# Design review: a minibinder against a Myxococcia YbjN domain-containing protein

The starting design is a 94-residue minibinder that sets three helices and a connecting loop against a mostly helical face of a YbjN domain-containing protein from Myxococcia. All structures and binding effects here come from computation, not experiment.

Target sequence: MAGEMAALGVQDVKAILDERAWSPRQLDEHTLRCTLESDAGEIRLVVRHAGPWIYLAVLPFLEAAELKPWGSGKYPPRFLGRILAVNYNLTLVKFALDDDGDLTLRAELPTESMQRGEIEVALDLLVGVTQQYRIPVRDALLDAGRATERPSMLPPAPASQPPLASDDPMEGEPAIEVHAPSVELDSKPLPRDP

Starting design: SKESKEDKKFRKKMKKRYKLIEKMQKKLKKKGVSFDELVKGMQEFQGKLPKRAESDEIMKIMSKATLKYFAKLFKKHFGKDSLLDEYDDIEEDD

Backbone model:
């Protein structure tokens, strides 16, 4: 039954979730949560109404066991760079870190002029991307974690003896050493495949 | 509104698709297919999604596109495999 709907509120989304038999729980006046079981594991969907927007999210995107080595918000930068690149290939939904630093997949829809069919698209995208890609994303995190743990240090520099440079007080100017003691950051953006 | 017989059949098909996607992805990863190559499957439905849909329509579009893409990768890296036979069976049920 395609419904004609005016502006959407959290109760309208709840009705949609009820029709899907997703058993939503209302956590407070503006917030719904439902938990779906899938072959990709448990999917926790959160819906929040704030001002003129309805936010929908899978949060967390990865299961707790998969997050154990990193704690909230401490993902390897290479992993985060790859996730940003994934966002380029997504429609309507995107990965983000929430306020606690947990990876989420989310969408936002306006409350006015939004129709039921647009909510249905967002719900399907959130669940579908999670079901199809949670494992590759987890594997990318694990791979990035292994790369971070491998030693890649340069041979120790000669003690910082006087900067390979002269001992001049002039420091930054003409004889500027190209070799300022570099704490090389290997946090360059992840390479893109050709 | 009660789930119809057609809706139950659809959900079973979707579960089969998602399970096959998972199996293929795992073997592709073990074969060394990169994350970047796997997620390019998302491009297969980019621009094809309607702005409005009924329940489960988008999941059908996405899962079919993803599975087709993974099957193409699978043929490239494995040639023959029982998972490609599963893919062919699911296509016949569509």

Binder helix 1 runs along target Q131 to D143, with binder Y18 hydrogen-bonded to Q131 and binder K29 paired with D143. From helix 2, F35 and M42 cover a largely nonpolar patch that includes target V86, L90, Y133 and V137. In the loop, binder R52 forms a salt bridge with target E118. Helix 3 lays I58, M59, M62 and T66 along the target helix from V121 to Y133.

Each step applies mutations to the binder of the baseline, the best design so far.

Step 1. The F70Y variant is predicted to engage the target more strongly than the starting design. In helix 3, both the old and the new ring only graze target Y133. Elsewhere, binder K29 loses an unfavorable approach to the positive target R146. The local contacts do not explain the gain, but Y70 joins the baseline.

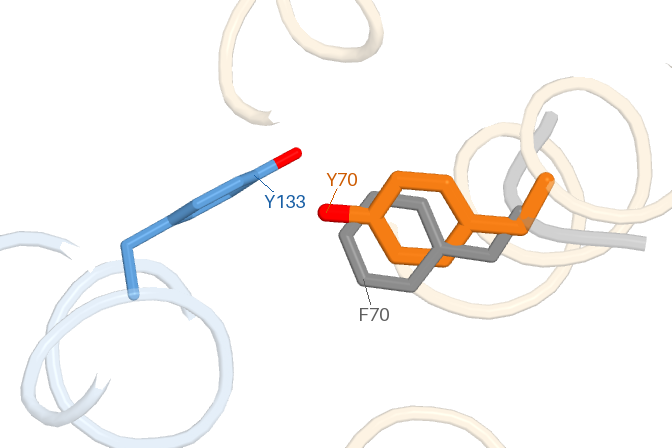
F70Y beside target Y133, with the old side chain in gray, the new one in orange and target residues in blue. Only one of the repeated predictions is pictured each time, with dashes for its possible hydrogen bonds; only those that persist from model to model count as bonds in the text.

Step 2. Modeling suggests that R52K with M62D greatly loosens binding. No reliable pose emerges. Binder R52 had contacted target Q115, G117 and E118, while M62 had rested on L125, G128 and V129. Lysine keeps the loop's charge, so burying an aspartate against that nonpolar stretch is the likelier cause, though the pair is not separated.

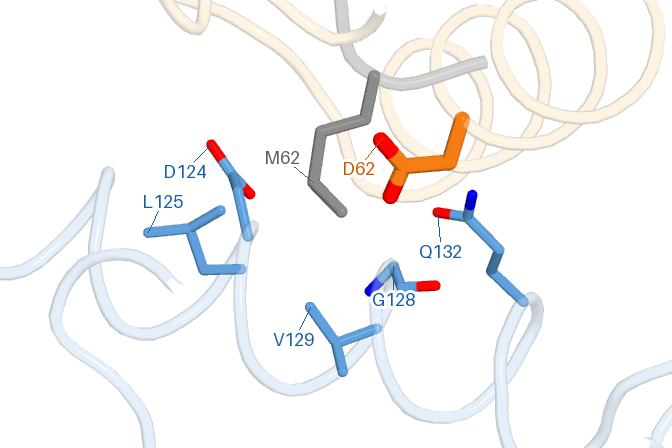
M62D with target D124, L125, G128, V129 and Q132.

Step 3. The K51D variant looks like a far worse binder than the baseline in the prediction. The loop lysine had lain against target E118, and with aspartate the complex cannot be placed with confidence. Reversing the charge beside a glutamate plausibly introduces repulsion.

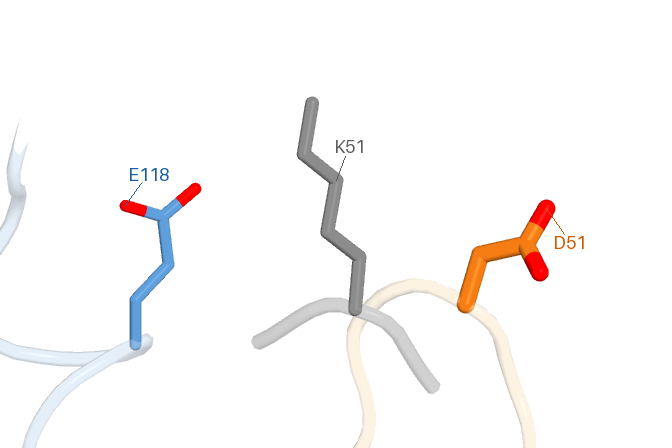
K51D next to target E118.

Step 4. With Y18N and M42P, predicted affinity falls sharply. Binder Y18 had touched target Q131 and Q132, and M42 had covered V86, L90 and Y133. The variant has no dependable pose. Proline inside helix 2 removes a backbone hydrogen-bond donor along with a long nonpolar side chain, making it the natural suspect.

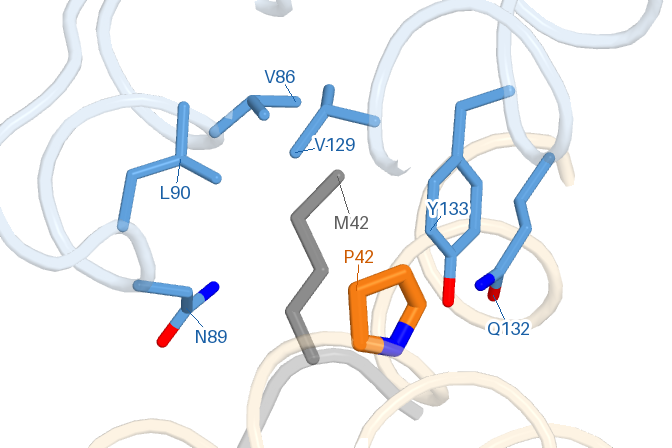
M42P overlaid on the baseline pose, with target V86, N89, L90, V129, Q132 and Y133.

Step 5. For R52T with A53L, the computed result is a large decline from the baseline. Threonine keeps none of the arginine's steady contacts with target Q115, G117 and E118. L53 reaches target V121, but the backbone hydrogen bond from A53 to G117 is gone and the binder shifts. Lost polar anchoring, added bulk or both may be responsible.

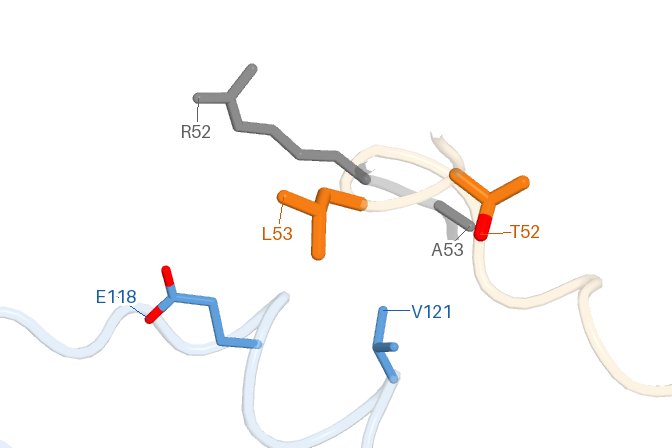
R52T and A53L near target E118 and V121, with the old binder overlaid on the new pose.

Step 6. The variant carrying R52N and I58A is predicted to engage the target much less strongly than the baseline. Both side chains shorten: R52 had reached target E118, and I58, in helix 3, had covered V121, D124 and L125. No trustworthy pose remains to show which loss matters, or whether it takes both.

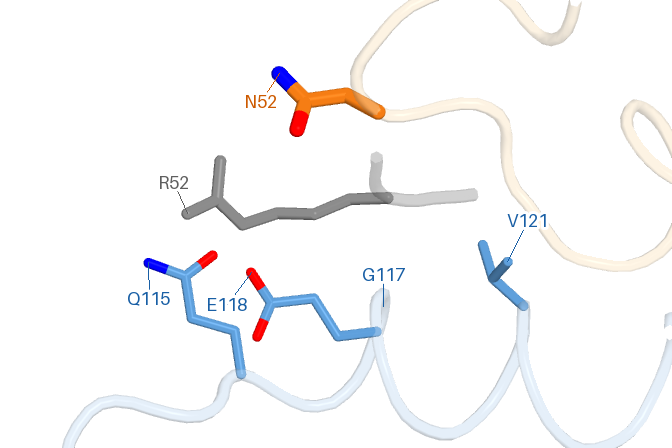
R52N overlaid on the baseline pose, with target Q115, G117, E118 and V121.

Step 7. The modeled complex suggests that M59E loosens binding considerably. Methionine had fitted against target W22, D124 and V127, whereas glutamate only brushes Q131. This single mutation probably gives up nonpolar contact while bringing a negative charge toward D124.

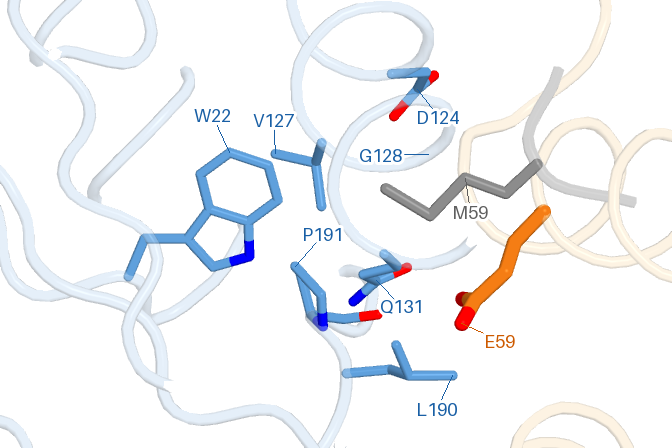
M59E with target W22, D124, V127, G128, Q131, L190 and P191.

Step 8. The F35M and K51R variant looks like a much poorer binder in the model. Binder M35 keeps target P136 and A140 and adds D139, but loses the ring's contacts with R82, V86 and V137. R51 gains a salt bridge to target E118, which should be favorable. That points to the lost aromatic surface, although neither mutation is tested alone.

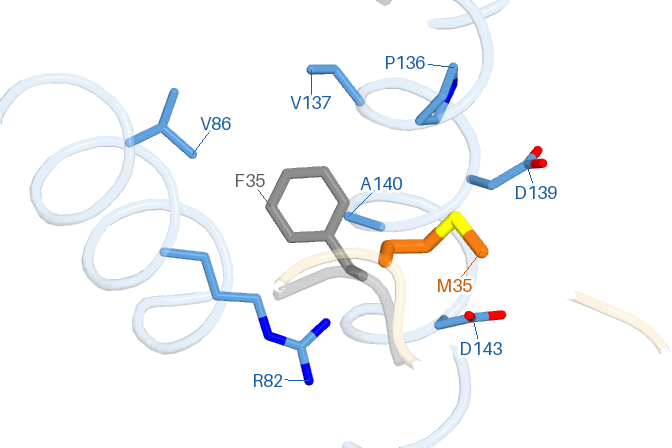
F35M with target R82, V86, P136, V137, D139, A140 and D143.

Step 9. With D7Q and Y18N, predicted affinity rises above the baseline. In helix 1, D7 had no steady contact, while Q7 hydrogen-bonds to the backbone of target E19. Removing a negative charge may also help near that acidic residue. N18 keeps the hydrogen bond to target Q131 without the tyrosine's wider contact. Both mutations are carried forward, and the tolerance of N18 strengthens the case against proline in step 4.

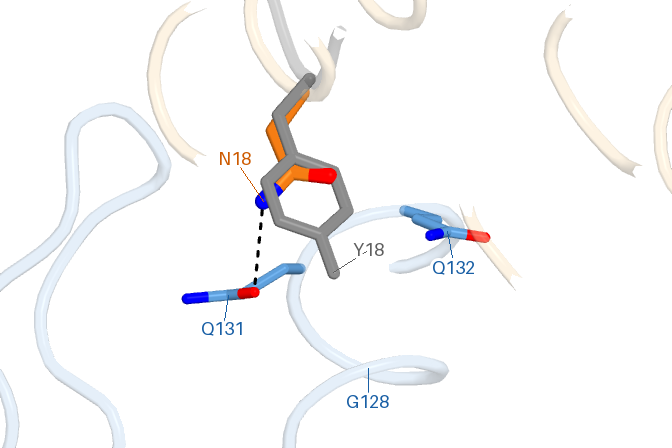
Y18N with target G128, Q131 and Q132.

Step 10. For S1K with I58Y, the prediction is a decline from the baseline. At the binder's N-terminus, K1 meets target E19, where serine had skimmed D18 and A21. Y58 touches the same V121, D124 and L125 as isoleucine, but its backbone hydrogen bond to D124 disappears, and binder L49 leaves target L125. The ring may crowd this site, though S1K could contribute.

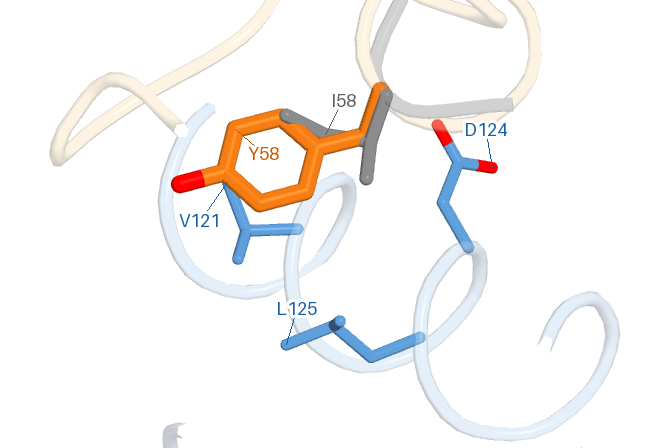
I58Y against target V121, D124 and L125.

Step 11. The variant with G41M and T66V is expected to engage the target far less strongly than the baseline. Its placement is unresolved. Binder G41, in helix 2, had lain at the edge of target Y133, and T66 had hydrogen-bonded to Q132. Methionine may not fit where glycine sat, and valine lacks the threonine's hydroxyl. Either could account for the loss.

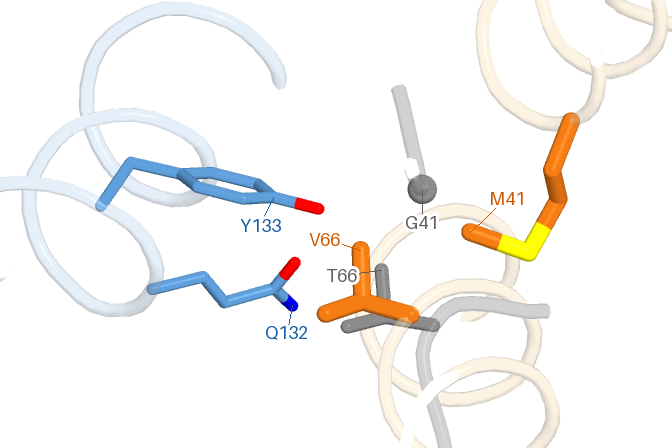
T66V and G41M overlaid on the baseline pose, with target Q132 and Y133.

Step 12. Modeling suggests that M42G with M59Q severely loosens binding. The binder finds no convincing position. Glycine removes the side chain that covered target V86, L90 and Y133, and it also tends to destabilize helices. Glutamine puts a polar group where methionine met D124 and V127. Both changes plausibly hurt.

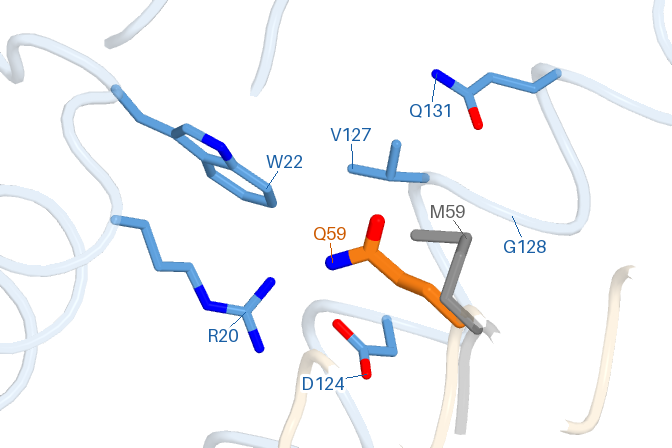
M59Q overlaid on the baseline pose, with target R20, W22, D124, V127, G128 and Q131.

Step 13. The K15Q and Q46N variant looks neither better nor worse than the baseline in the prediction. Binder Q15 retains only a trace of the lysine's contact with target D39. In the loop, N46 trades the glutamine's contact with target N89 for hydrogen bonds to the N89 backbone and to T91. The changes may offset each other or both be minor, and neither is kept.

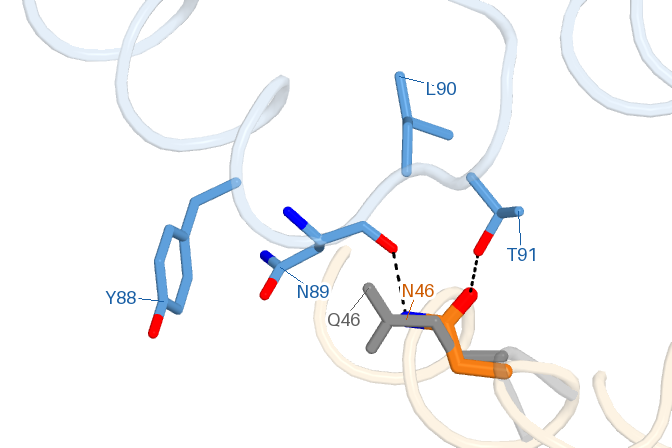
Q46N with target Y88, N89, L90 and T91.

Step 14. With M42L and R52N, predicted affinity roughly matches the baseline. L42 still covers target L90 and Y133, though it loses V86 and the backbone hydrogen bond to Y133. N52 keeps the hydrogen bond to Q115 and the contact with G117, but no longer reaches E118. The baseline stays, yet arginine is evidently not indispensable in this background. Unlike proline or glycine, leucine appears to preserve enough nonpolar surface at position 42.

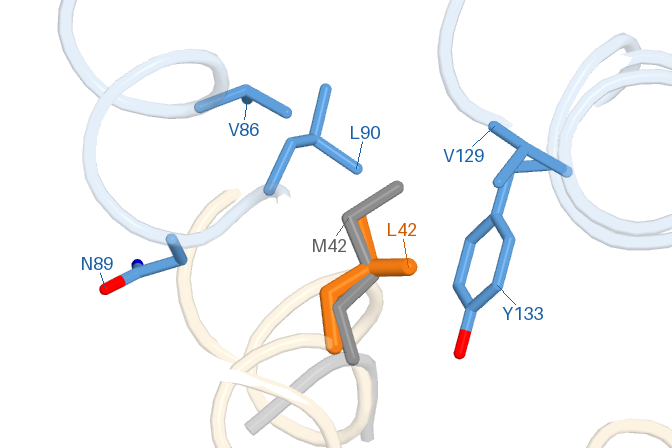
M42L with target V86, N89, L90, V129 and Y133.

Step 15. For Q7D with M59Q, the computed outcome is a decline from the baseline. Restoring aspartate removes the hydrogen bond to the backbone of target E19. Q59 leaves V127 and only grazes D124. The binder's backbone hydrogen bonds to D124 from positions 56, 58 and 59 vanish, although S55 gains a bond to it. This fits a preference for methionine at 59, but the reversion at 7 may share the cost.

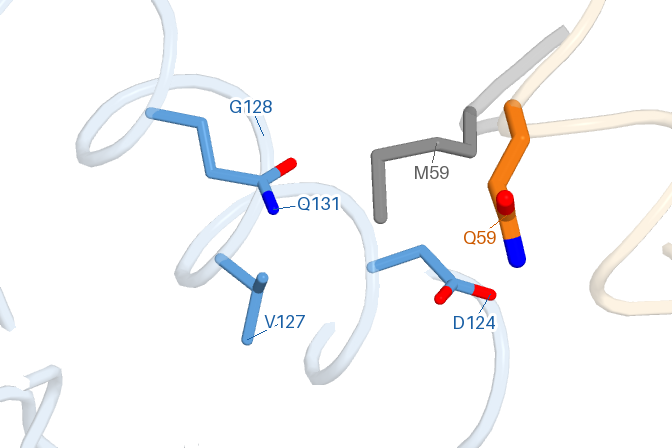
M59Q with target D124, V127, G128 and Q131.

Step 16. The E22R and I58E variant is predicted to engage the target far more weakly than the baseline. Binder R22 keeps its contact with target I135 and adds a salt bridge to D39. E58 loses V121, L125 and the backbone hydrogen bond, and places its charge near target D124. That mismatch likely outweighs the new ion pair.

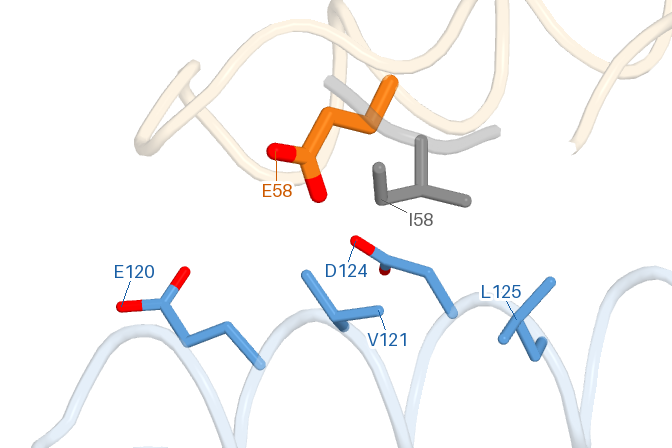
I58E with target E120, V121, D124 and L125.

Step 17. The modeled complex suggests that K29Y greatly loosens binding. Lysine in helix 1 had lain against target D139. Tyrosine touches both D139 and D143, hydrogen-bonding to the backbone of the first and to the second, while binder Q7 loses its bond to E19. The added local contacts do not explain the decline. Losing a positive charge beside these aspartates may be the reason.

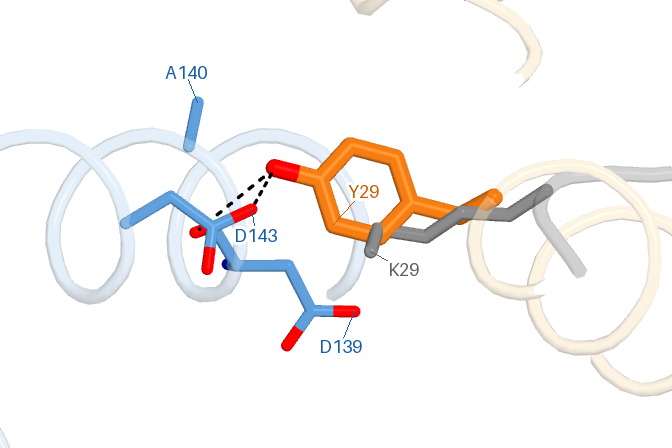
K29Y with target D139, A140 and D143.

Step 18. The L49V and I58A variant looks like a better binder than the baseline in the model. V49, in the loop, still touches target L125. A58 gives up L125 but keeps V121, D124 and the backbone hydrogen bond. Binder M42 gains contact with target N89, and T66 with Q132 and Y133, so the smaller side chains may let the binder settle closer. Both mutations are kept. I58A also featured in the large loss of step 6, so its effect appears to depend on the surrounding sequence.

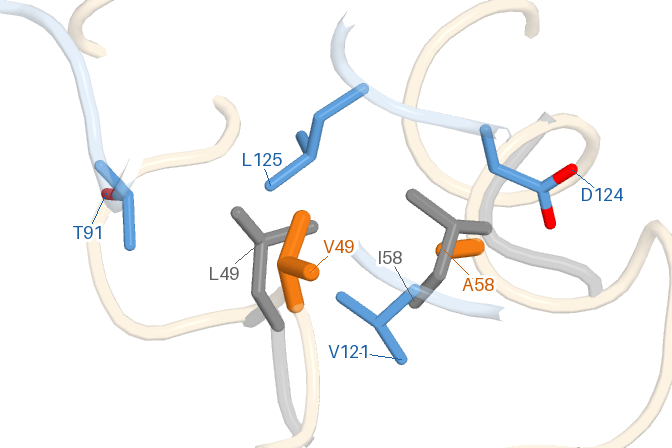
I58A and L49V with target T91, V121, D124 and L125.

The best design overall comes from step 18 and carries D7Q, Y18N, L49V, I58A and F70Y. It is predicted to bind far better than the starting design, with a confidently modeled interface.

Final design: SKESKEQKKFRKKMKKRNKLIEKMQKKLKKKGVSFDELVKGMQEFQGKVPKRAESDEAMKIMSKATLKYYAKLFKKHFGKDSLLDEYDDIEEDD

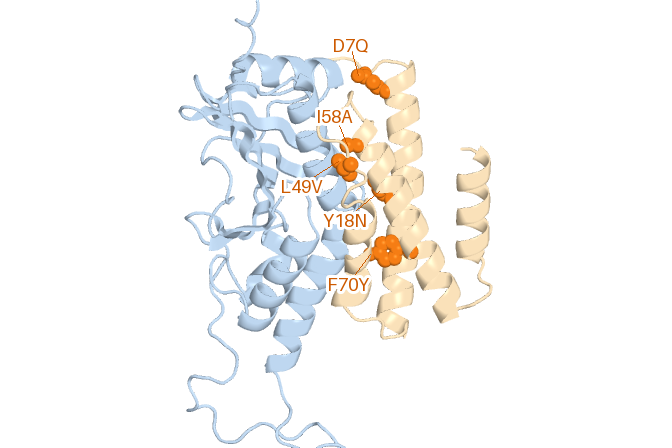
The final complex, with the target in pale blue, the binder in pale orange and side chains that differ from the start as orange spheres.

For this target, the predictions favor a nonpolar core supplied by binder positions 35, 42, 59 and 62. Phenylalanine at 35 spans target V86, P136 and V137, and methionine or leucine at 42 covers L90 and Y133. Methionines at 59 and 62 lie along V127 and the L125 to V129 stretch. Alanine at 58 is favored together with valine at 49, leaving the start of helix 3 hydrogen-bonded to target D124.

Around that core, the models favor positive binder residues facing target acids: K29 by D139 and D143, and K51 by E118. Position 52 holds target Q115 with arginine or, in one background, asparagine. Neutral polar groups suit the rest of the rim, with binder Q7 at the E19 backbone, N18 at Q131, T66 at Q132 and Y70 beside Y133.

The predictions argue most directly against an acid at binder position 51 or 59 and against tyrosine at 29. Paired mutations also count against acids at 58 and 62, a large ring at 58, methionine at 35, glutamine at 59, proline or glycine at 42, and the combinations G41M with T66V and R52T with A53L. In these models, an extra salt bridge at the rim does not rescue a design that has lost nonpolar contact in the core.